# An antibody interface on a PadR transcription regulator

The binder covered a surface of short loops, neighbouring strands and a lysine- and arginine-rich helix face on a PadR N-terminal domain-containing transcription regulator from Gemmatimonas sp. SG8_17. All structures and outcomes reported here were computed, and remain plausible but untested predictions.

Target: MGRRQATDEASTLTPLMFQILVALSQGERHGYAIMQEIEERTGGAFTIGAGSLYRSIKQLVDARFIVELEETSPAHRQRRHYRLTPAGRKRAKLEARVFGDMVEWARDARLLDPYKA

Starting antibody Fv: VH: DVQLQESGPSLVKPSQTLSLTCSVTGDSIDKYAWSWIRKFPGNRLEYMGYVGEGGDTDYNPSLKSRISITRDTSKNQYYLDLNSVTTEDTATYYCANSFLDYWGQGTLVTVSA VL: DIVLTQSPATLSVTPGNSVSLSCRASQSVENQLHWYQQKSHESPRLLIKFASRLASGIPSRFSGSGSGTDFTLSINSVETEDFGMYFCQQQEDEPWTFGGGTKLEIK

Binder residues are labelled heavy or light and numbered sequentially along each chain; unlabelled residues belong to the target. Initially, the heavy chain lay against R64, V67 and P86, the light chain met the loop from Q26 to E28, and acidic binder residues faced R89, K90 and K93. Each mutant was built on and compared with the incumbent, the best design up to that point.

## The charged rim

Heavy D30->S/E53->K/D58->V with light E92->D was predicted to bind much more weakly. Heavy D30 had formed a backbone hydrogen bond with R64, and heavy E53 had rested against R64 and T85. Heavy D58 had paired with K90, and light E92 with R89 and K93. Less negative charge may have suited this basic surface poorly, but the mutant could not be placed reliably.

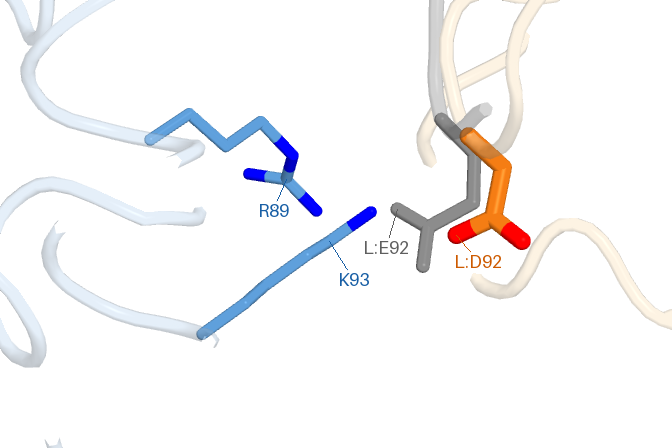
Light E92->D overlaid on the earlier pose near R89 and K93, with the old side chain gray, the new orange and target residues blue. Only one of the repeated predictions is pictured each time, with dashes for its possible hydrogen bonds; the discussion ignores those that don't recur across predictions.

With light F50->L/E94->W, computed binding fell sharply. The CDR-L2 ring had lain against Q26, G27 and R83, while the CDR-L3 glutamate had formed a salt bridge with K90. Leucine lacks a flat face and tryptophan a charge, and either loss might explain why no dependable complex emerged.

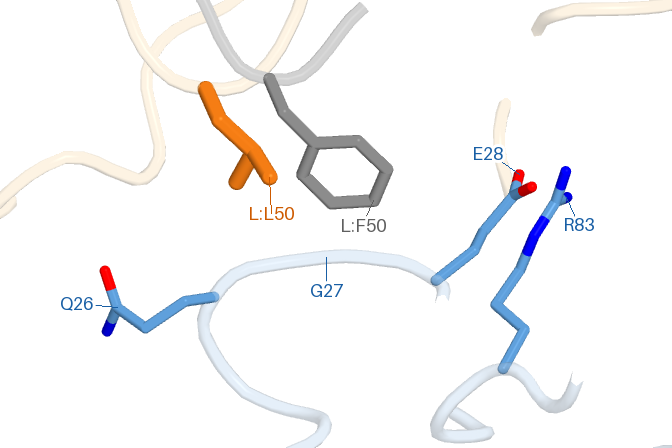
Light F50->L with Q26, G27, E28 and R83.

Heavy D58->S/S98->R was predicted to impair binding severely. It removed an acidic partner of K90 and put a long cation where a small CDR-H3 serine had touched P86. Crowding or repulsion was plausible, although the binding geometry was too uncertain to tell.

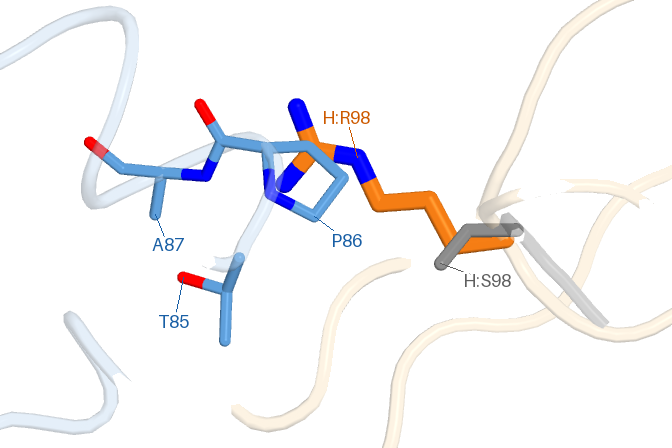
Heavy S98->R overlaid on the earlier pose near T85, P86 and A87.

Predicted binding was greatly reduced by heavy E53->S/D101->Q, which left no credible pose. Serine probably could not span the glutamate's contacts with R64 and T85, and heavy D101 had only grazed R83. Both mutations also withdrew negative charge near an arginine.

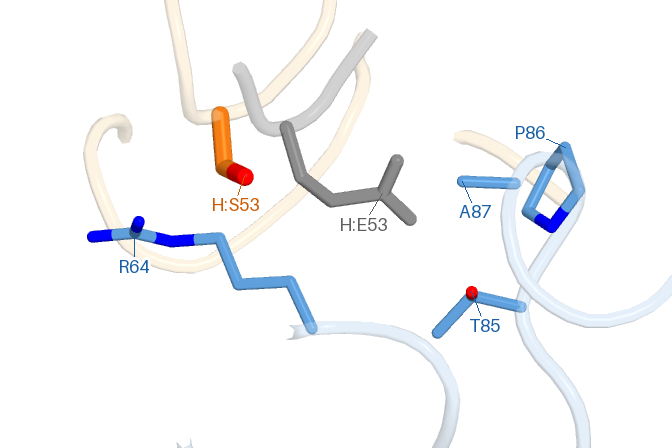
Heavy E53->S overlaid on the earlier pose near R64, T85, P86 and A87.

## The patch around P86 and its flanks

Computed binding dropped steeply for heavy Y32->S/Y50->R with light Q91->V/W96->F. Heavy Y32 had covered V67, heavy Y50 and light W96 had flanked P86, and light Q91 had just reached R89. Aromatic rings pack well against proline, and here that cover was reduced, while a cation replaced the tyrosine hydrogen-bonded to K90. Without a trustworthy complex, these effects could not be separated.

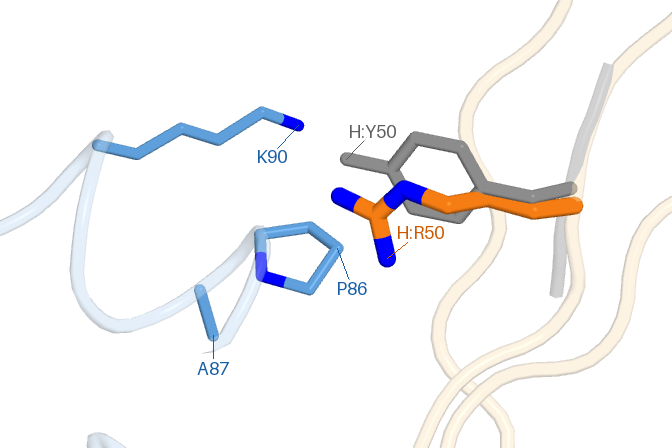
Heavy Y50->R overlaid on the earlier pose near P86, A87 and K90.

The mutant carrying heavy E53->Y and light K49->A was predicted to bind far more weakly, and its placement was unresolved. A bulky ring replaced the acid beside R64 and T85, and alanine could not maintain the framework lysine's salt bridge with E28.

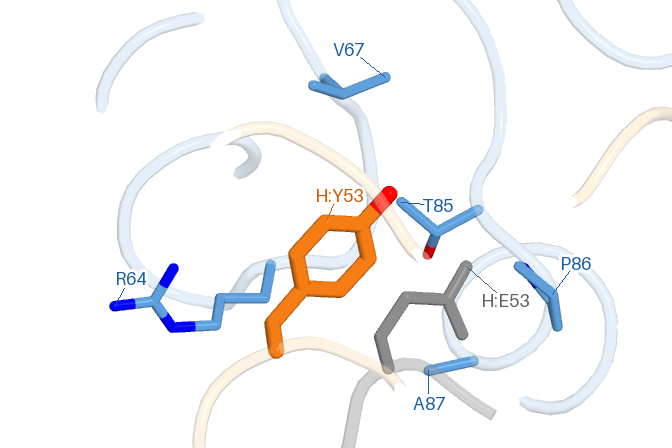
Heavy E53->Y with R64, V67, T85, P86 and A87.

Heavy D30->L/D58->G with light D93->S/E94->D also lowered computed binding greatly. Acids were lost beside R64, beside K90 and at the fringe of K93, and the remaining acidic partner of K90 was shortened. Poorer charge complementarity was a possible cause, though no reliable structure supported it.

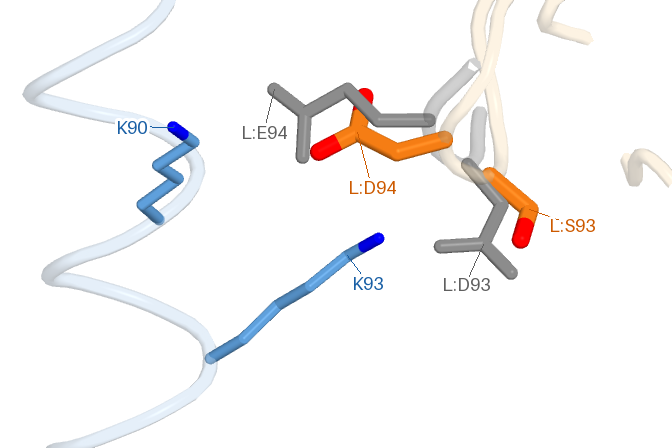
Light E94->D/D93->S overlaid on the earlier pose near K90 and K93.

For heavy D58->E/S98->I with light Q32->D/K49->R, predicted binding was much reduced and the pose uncertain. The charges facing K90 and E28 survived, with altered reach. However, isoleucine added branched bulk beside P86, and aspartate may have been too short to replace light Q32, which had hydrogen-bonded to the S25 backbone and leaned on R89.

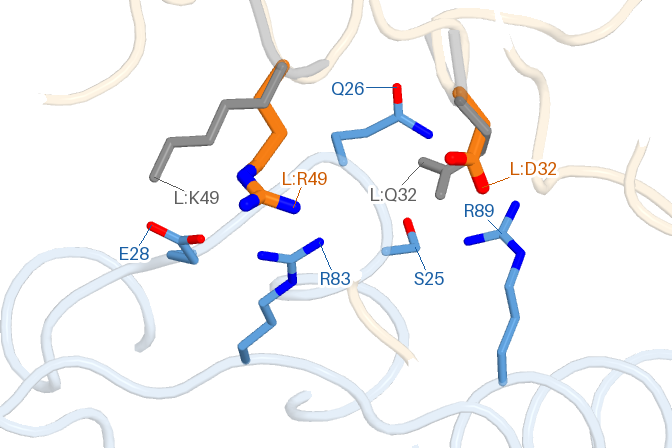
Light Q32->D/K49->R overlaid on the earlier pose near S25, Q26, E28, R83 and R89.

Heavy A33->I/Y50->Q/F99->W with light N31->T was predicted to impair binding strongly, and yielded no convincing arrangement. The mutations reshaped the contacts of heavy A33 and heavy Y50 with P86, enlarged the ring against V67 and R83, and removed the amide of light N31, a residue that had hydrogen-bonded to Q26. Any of these could have contributed.

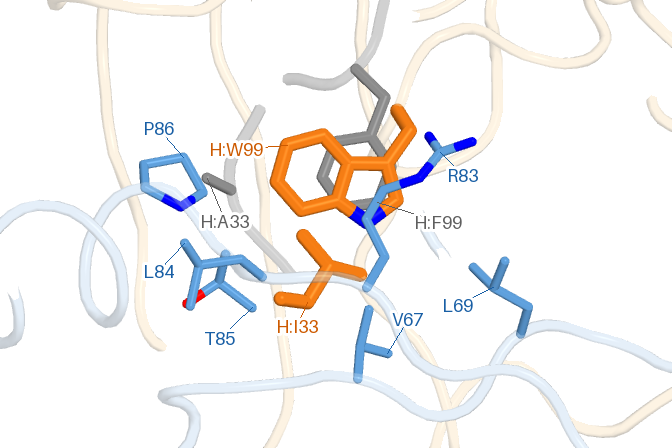
Heavy F99->W/A33->I with V67, L69 and the stretch from R83 to P86.

## R64 and the helix face

Predicted binding was essentially unchanged by heavy E53->K/D58->F with light R53->T/E92->D. The shorter light D92 kept the salt bridges with R89 and K93, heavy K53 made a backbone hydrogen bond with R64, and heavy D56 gained a salt bridge to that arginine. Heavy F58 and light T53 lost their predecessors' contacts with K90 and with G27 and E28, respectively. Gains and losses may have balanced, and the starting design remained the incumbent. Heavy E53->K and light E92->D, shared with the first mutant, were thus tolerable in this setting.

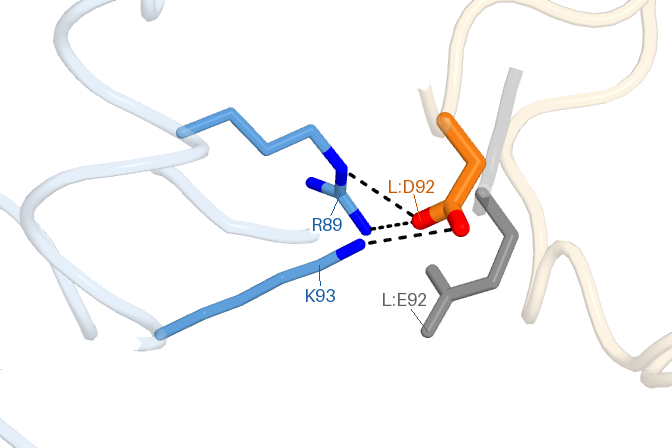
Light E92->D with R89 and K93.

Heavy A33->F/G55->S was predicted to bind much more tightly and became the incumbent. Whereas alanine had touched only P86, the CDR-H1 phenylalanine covered T85 as well; heavy S55 made no lasting contact. The binder shifted, so that heavy F99 reached L84, heavy Y32 hydrogen-bonded to the E68 backbone and heavy D56 paired with R64. Heavy Y50 and heavy D58 released K90, and light F50 left Q26. The new ring was the likelier cause, although it was never tested alone.

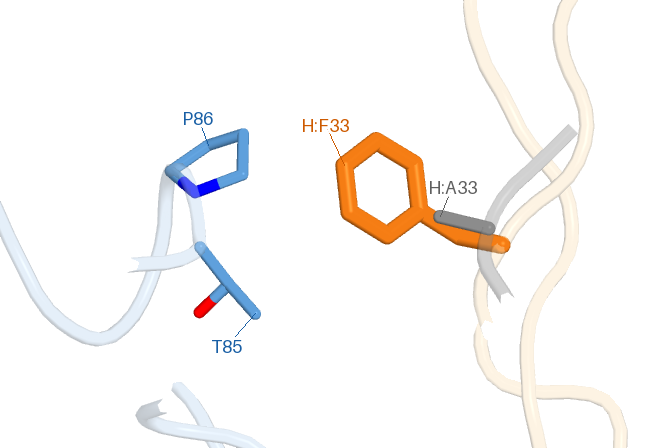
Heavy A33->F with T85 and P86, the old binder overlaid on the new pose.

Computed binding went up with heavy Y32->G and light V29->I/R53->S/E92->D, and all were carried into the new incumbent. Glycine gave up the E68 hydrogen bond and most of the V67 contact, but heavy F99 now reached L69 and light F50 regained Q26. Light D92 retained its bonds to R89 and K93, while light I29 and light S53 made no stable contact. Removing the tyrosine may have let neighbouring residues settle closer, but no single mutation could be credited.

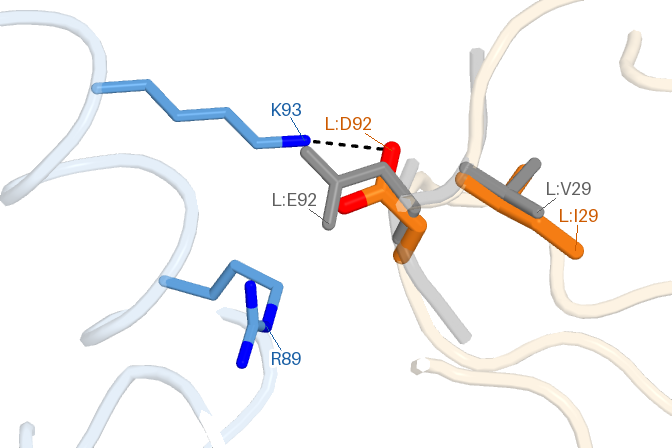
Light E92->D/V29->I with R89 and K93.

Light Q91->E/D92->Y reduced predicted binding. Light E91 turned a hydrogen bond with R83 into a salt bridge and added a backbone hydrogen bond with R89, and light H34 also engaged R83. Light Y92 still lay against K93 and kept the backbone hydrogen bond, but lost the salt bridges to R89 and K93. That loss apparently outweighed the gains.

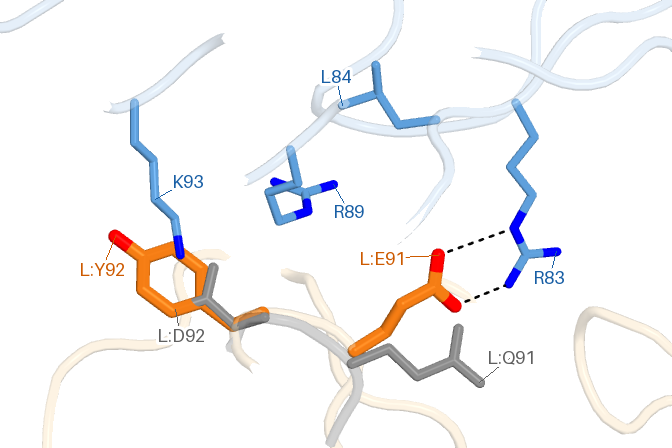
Light D92->Y/Q91->E with R83, L84, R89 and K93.

## The strands and adjoining loops

Heavy D56->E/D58->Y/F99->L with light F50->A was predicted to bind far more weakly, with no dependable pose. Heavy F99 had spanned V67, L69, R83 and L84, and light F50 had covered Q26 to E28 and R83, so R83 lost aromatic partners from both chains. The acid paired with R64 was also lengthened, whereas heavy D58 had no persistent contact to lose.

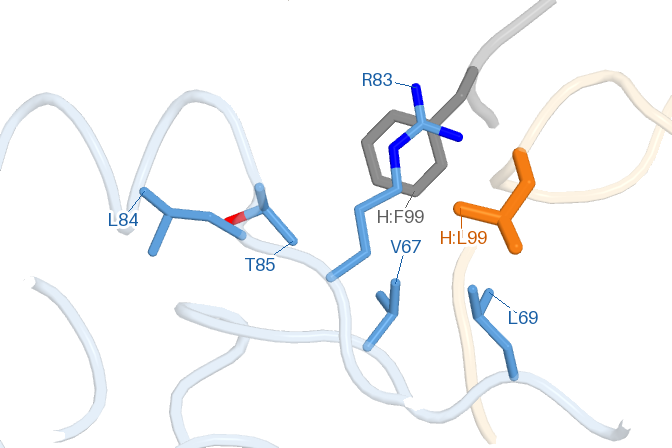
Heavy F99->L with V67, L69, R83, L84 and T85.

Computed binding again fell heavily with heavy T57->R/F99->L, and the complex was poorly defined. Heavy T57 had merely brushed M1, so suspicion rested on the recurring leucine, which probably covered the strands less fully than phenylalanine. The added positive charge could also have contributed.

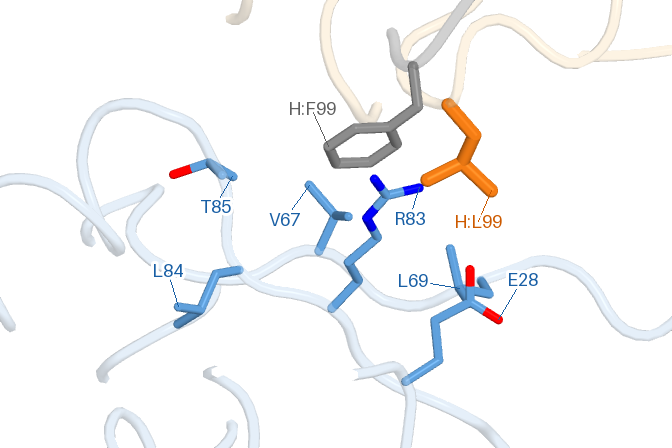
Heavy F99->L with E28, V67, L69, R83, L84 and T85.

Heavy G32->N/T57->A/D58->E with light F50->W was predicted to impair binding. Heavy N32 restored packing on V67, while heavy A57 and heavy E58 stayed clear of the target. Light W50 held G27, E28 and R83 but lost Q26; heavy F99 also left L69, and heavy D56 no longer packed against R64. The larger side chains may have kept the binder from seating as closely.

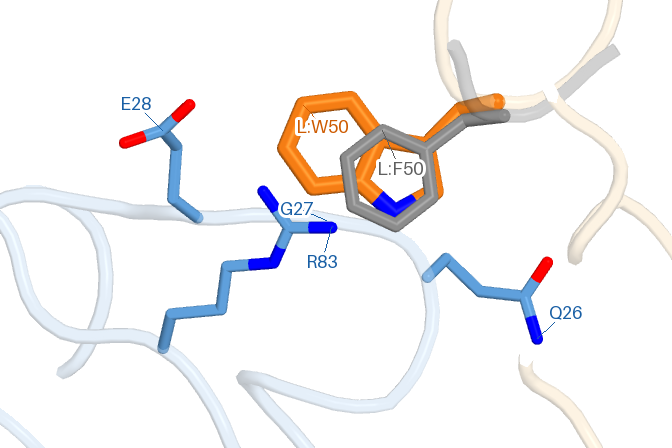
Light F50->W with Q26, G27, E28 and R83.

A large loss of predicted binding followed heavy E53->Y with light N31->S/F50->N/E94->G. Light N31 and light F50 had together held the Q26 loop, and smaller polar residues probably covered it poorly. The contacts of heavy E53 with R64 and of light E94 with P86 were also at stake, but the mutant could not be positioned with confidence.

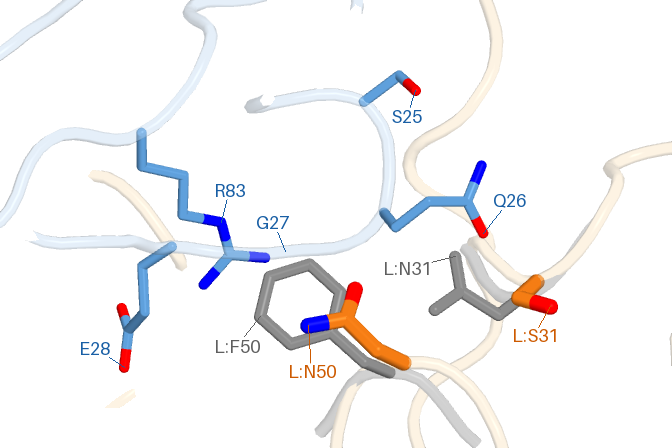
Light F50->N/N31->S with S25, Q26, G27, E28 and R83.

Heavy F33->L/E53->G/D56->Q/T57->L was predicted to bind much more weakly, in a shifted pose. Heavy L33 kept P86 but lost T85, heavy G53 scarcely reached R64, and heavy Q56 touched R64 without a salt bridge. Heavy L57 made no lasting contact. The result was consistent with a joint role for the ring over T85 and the acids beside R64.

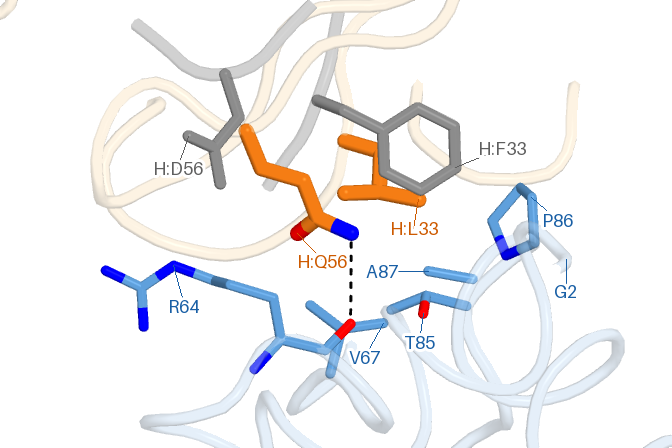
Heavy D56->Q/F33->L with G2, R64, V67, T85, P86 and A87.

## The interface as a whole

The best design combined heavy Y32->G/A33->F/G55->S with light V29->I/R53->S/E92->D. It had a confidently modelled interface and was predicted to bind far more tightly than the starting antibody.

Final design: VH: DVQLQESGPSLVKPSQTLSLTCSVTGDSIDKGFWSWIRKFPGNRLEYMGYVGEGSDTDYNPSLKSRISITRDTSKNQYYLDLNSVTTEDTATYYCANSFLDYWGQGTLVTVSA VL: DIVLTQSPATLSVTPGNSVSLSCRASQSIENQLHWYQQKSHESPRLLIKFASSLASGIPSRFSGSGSGTDFTLSINSVETEDFGMYFCQQQDDEPWTFGGGTKLEIK

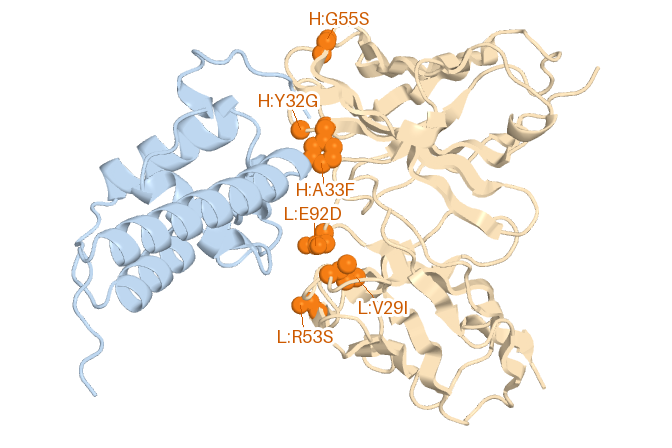
The final complex, with the target pale blue, the binder pale orange and side chains that differ from the start as orange spheres.

Although mutations were always tested in groups, the predictions favored an aromatic core: phenylalanine at heavy 33 over T85 and P86, at heavy 99 across the strands, and at light 50 between the Q26 loop and R83, with light W96 beside P86. Around it, they favored acids at heavy 56 for R64 and at light 92 for R89 and K93, where either aspartate or glutamate reached. Glycine at heavy 32, amides at light 31 and 32, and the light K49 bridge to E28 were also retained. Salt bridges to K90 appeared dispensable.

The changes to avoid, on these predictions, were replacing the core phenylalanines with either smaller residues or tryptophan, adding bulk at heavy 98, and neutralising the acids that paired with R64, R89 and K93.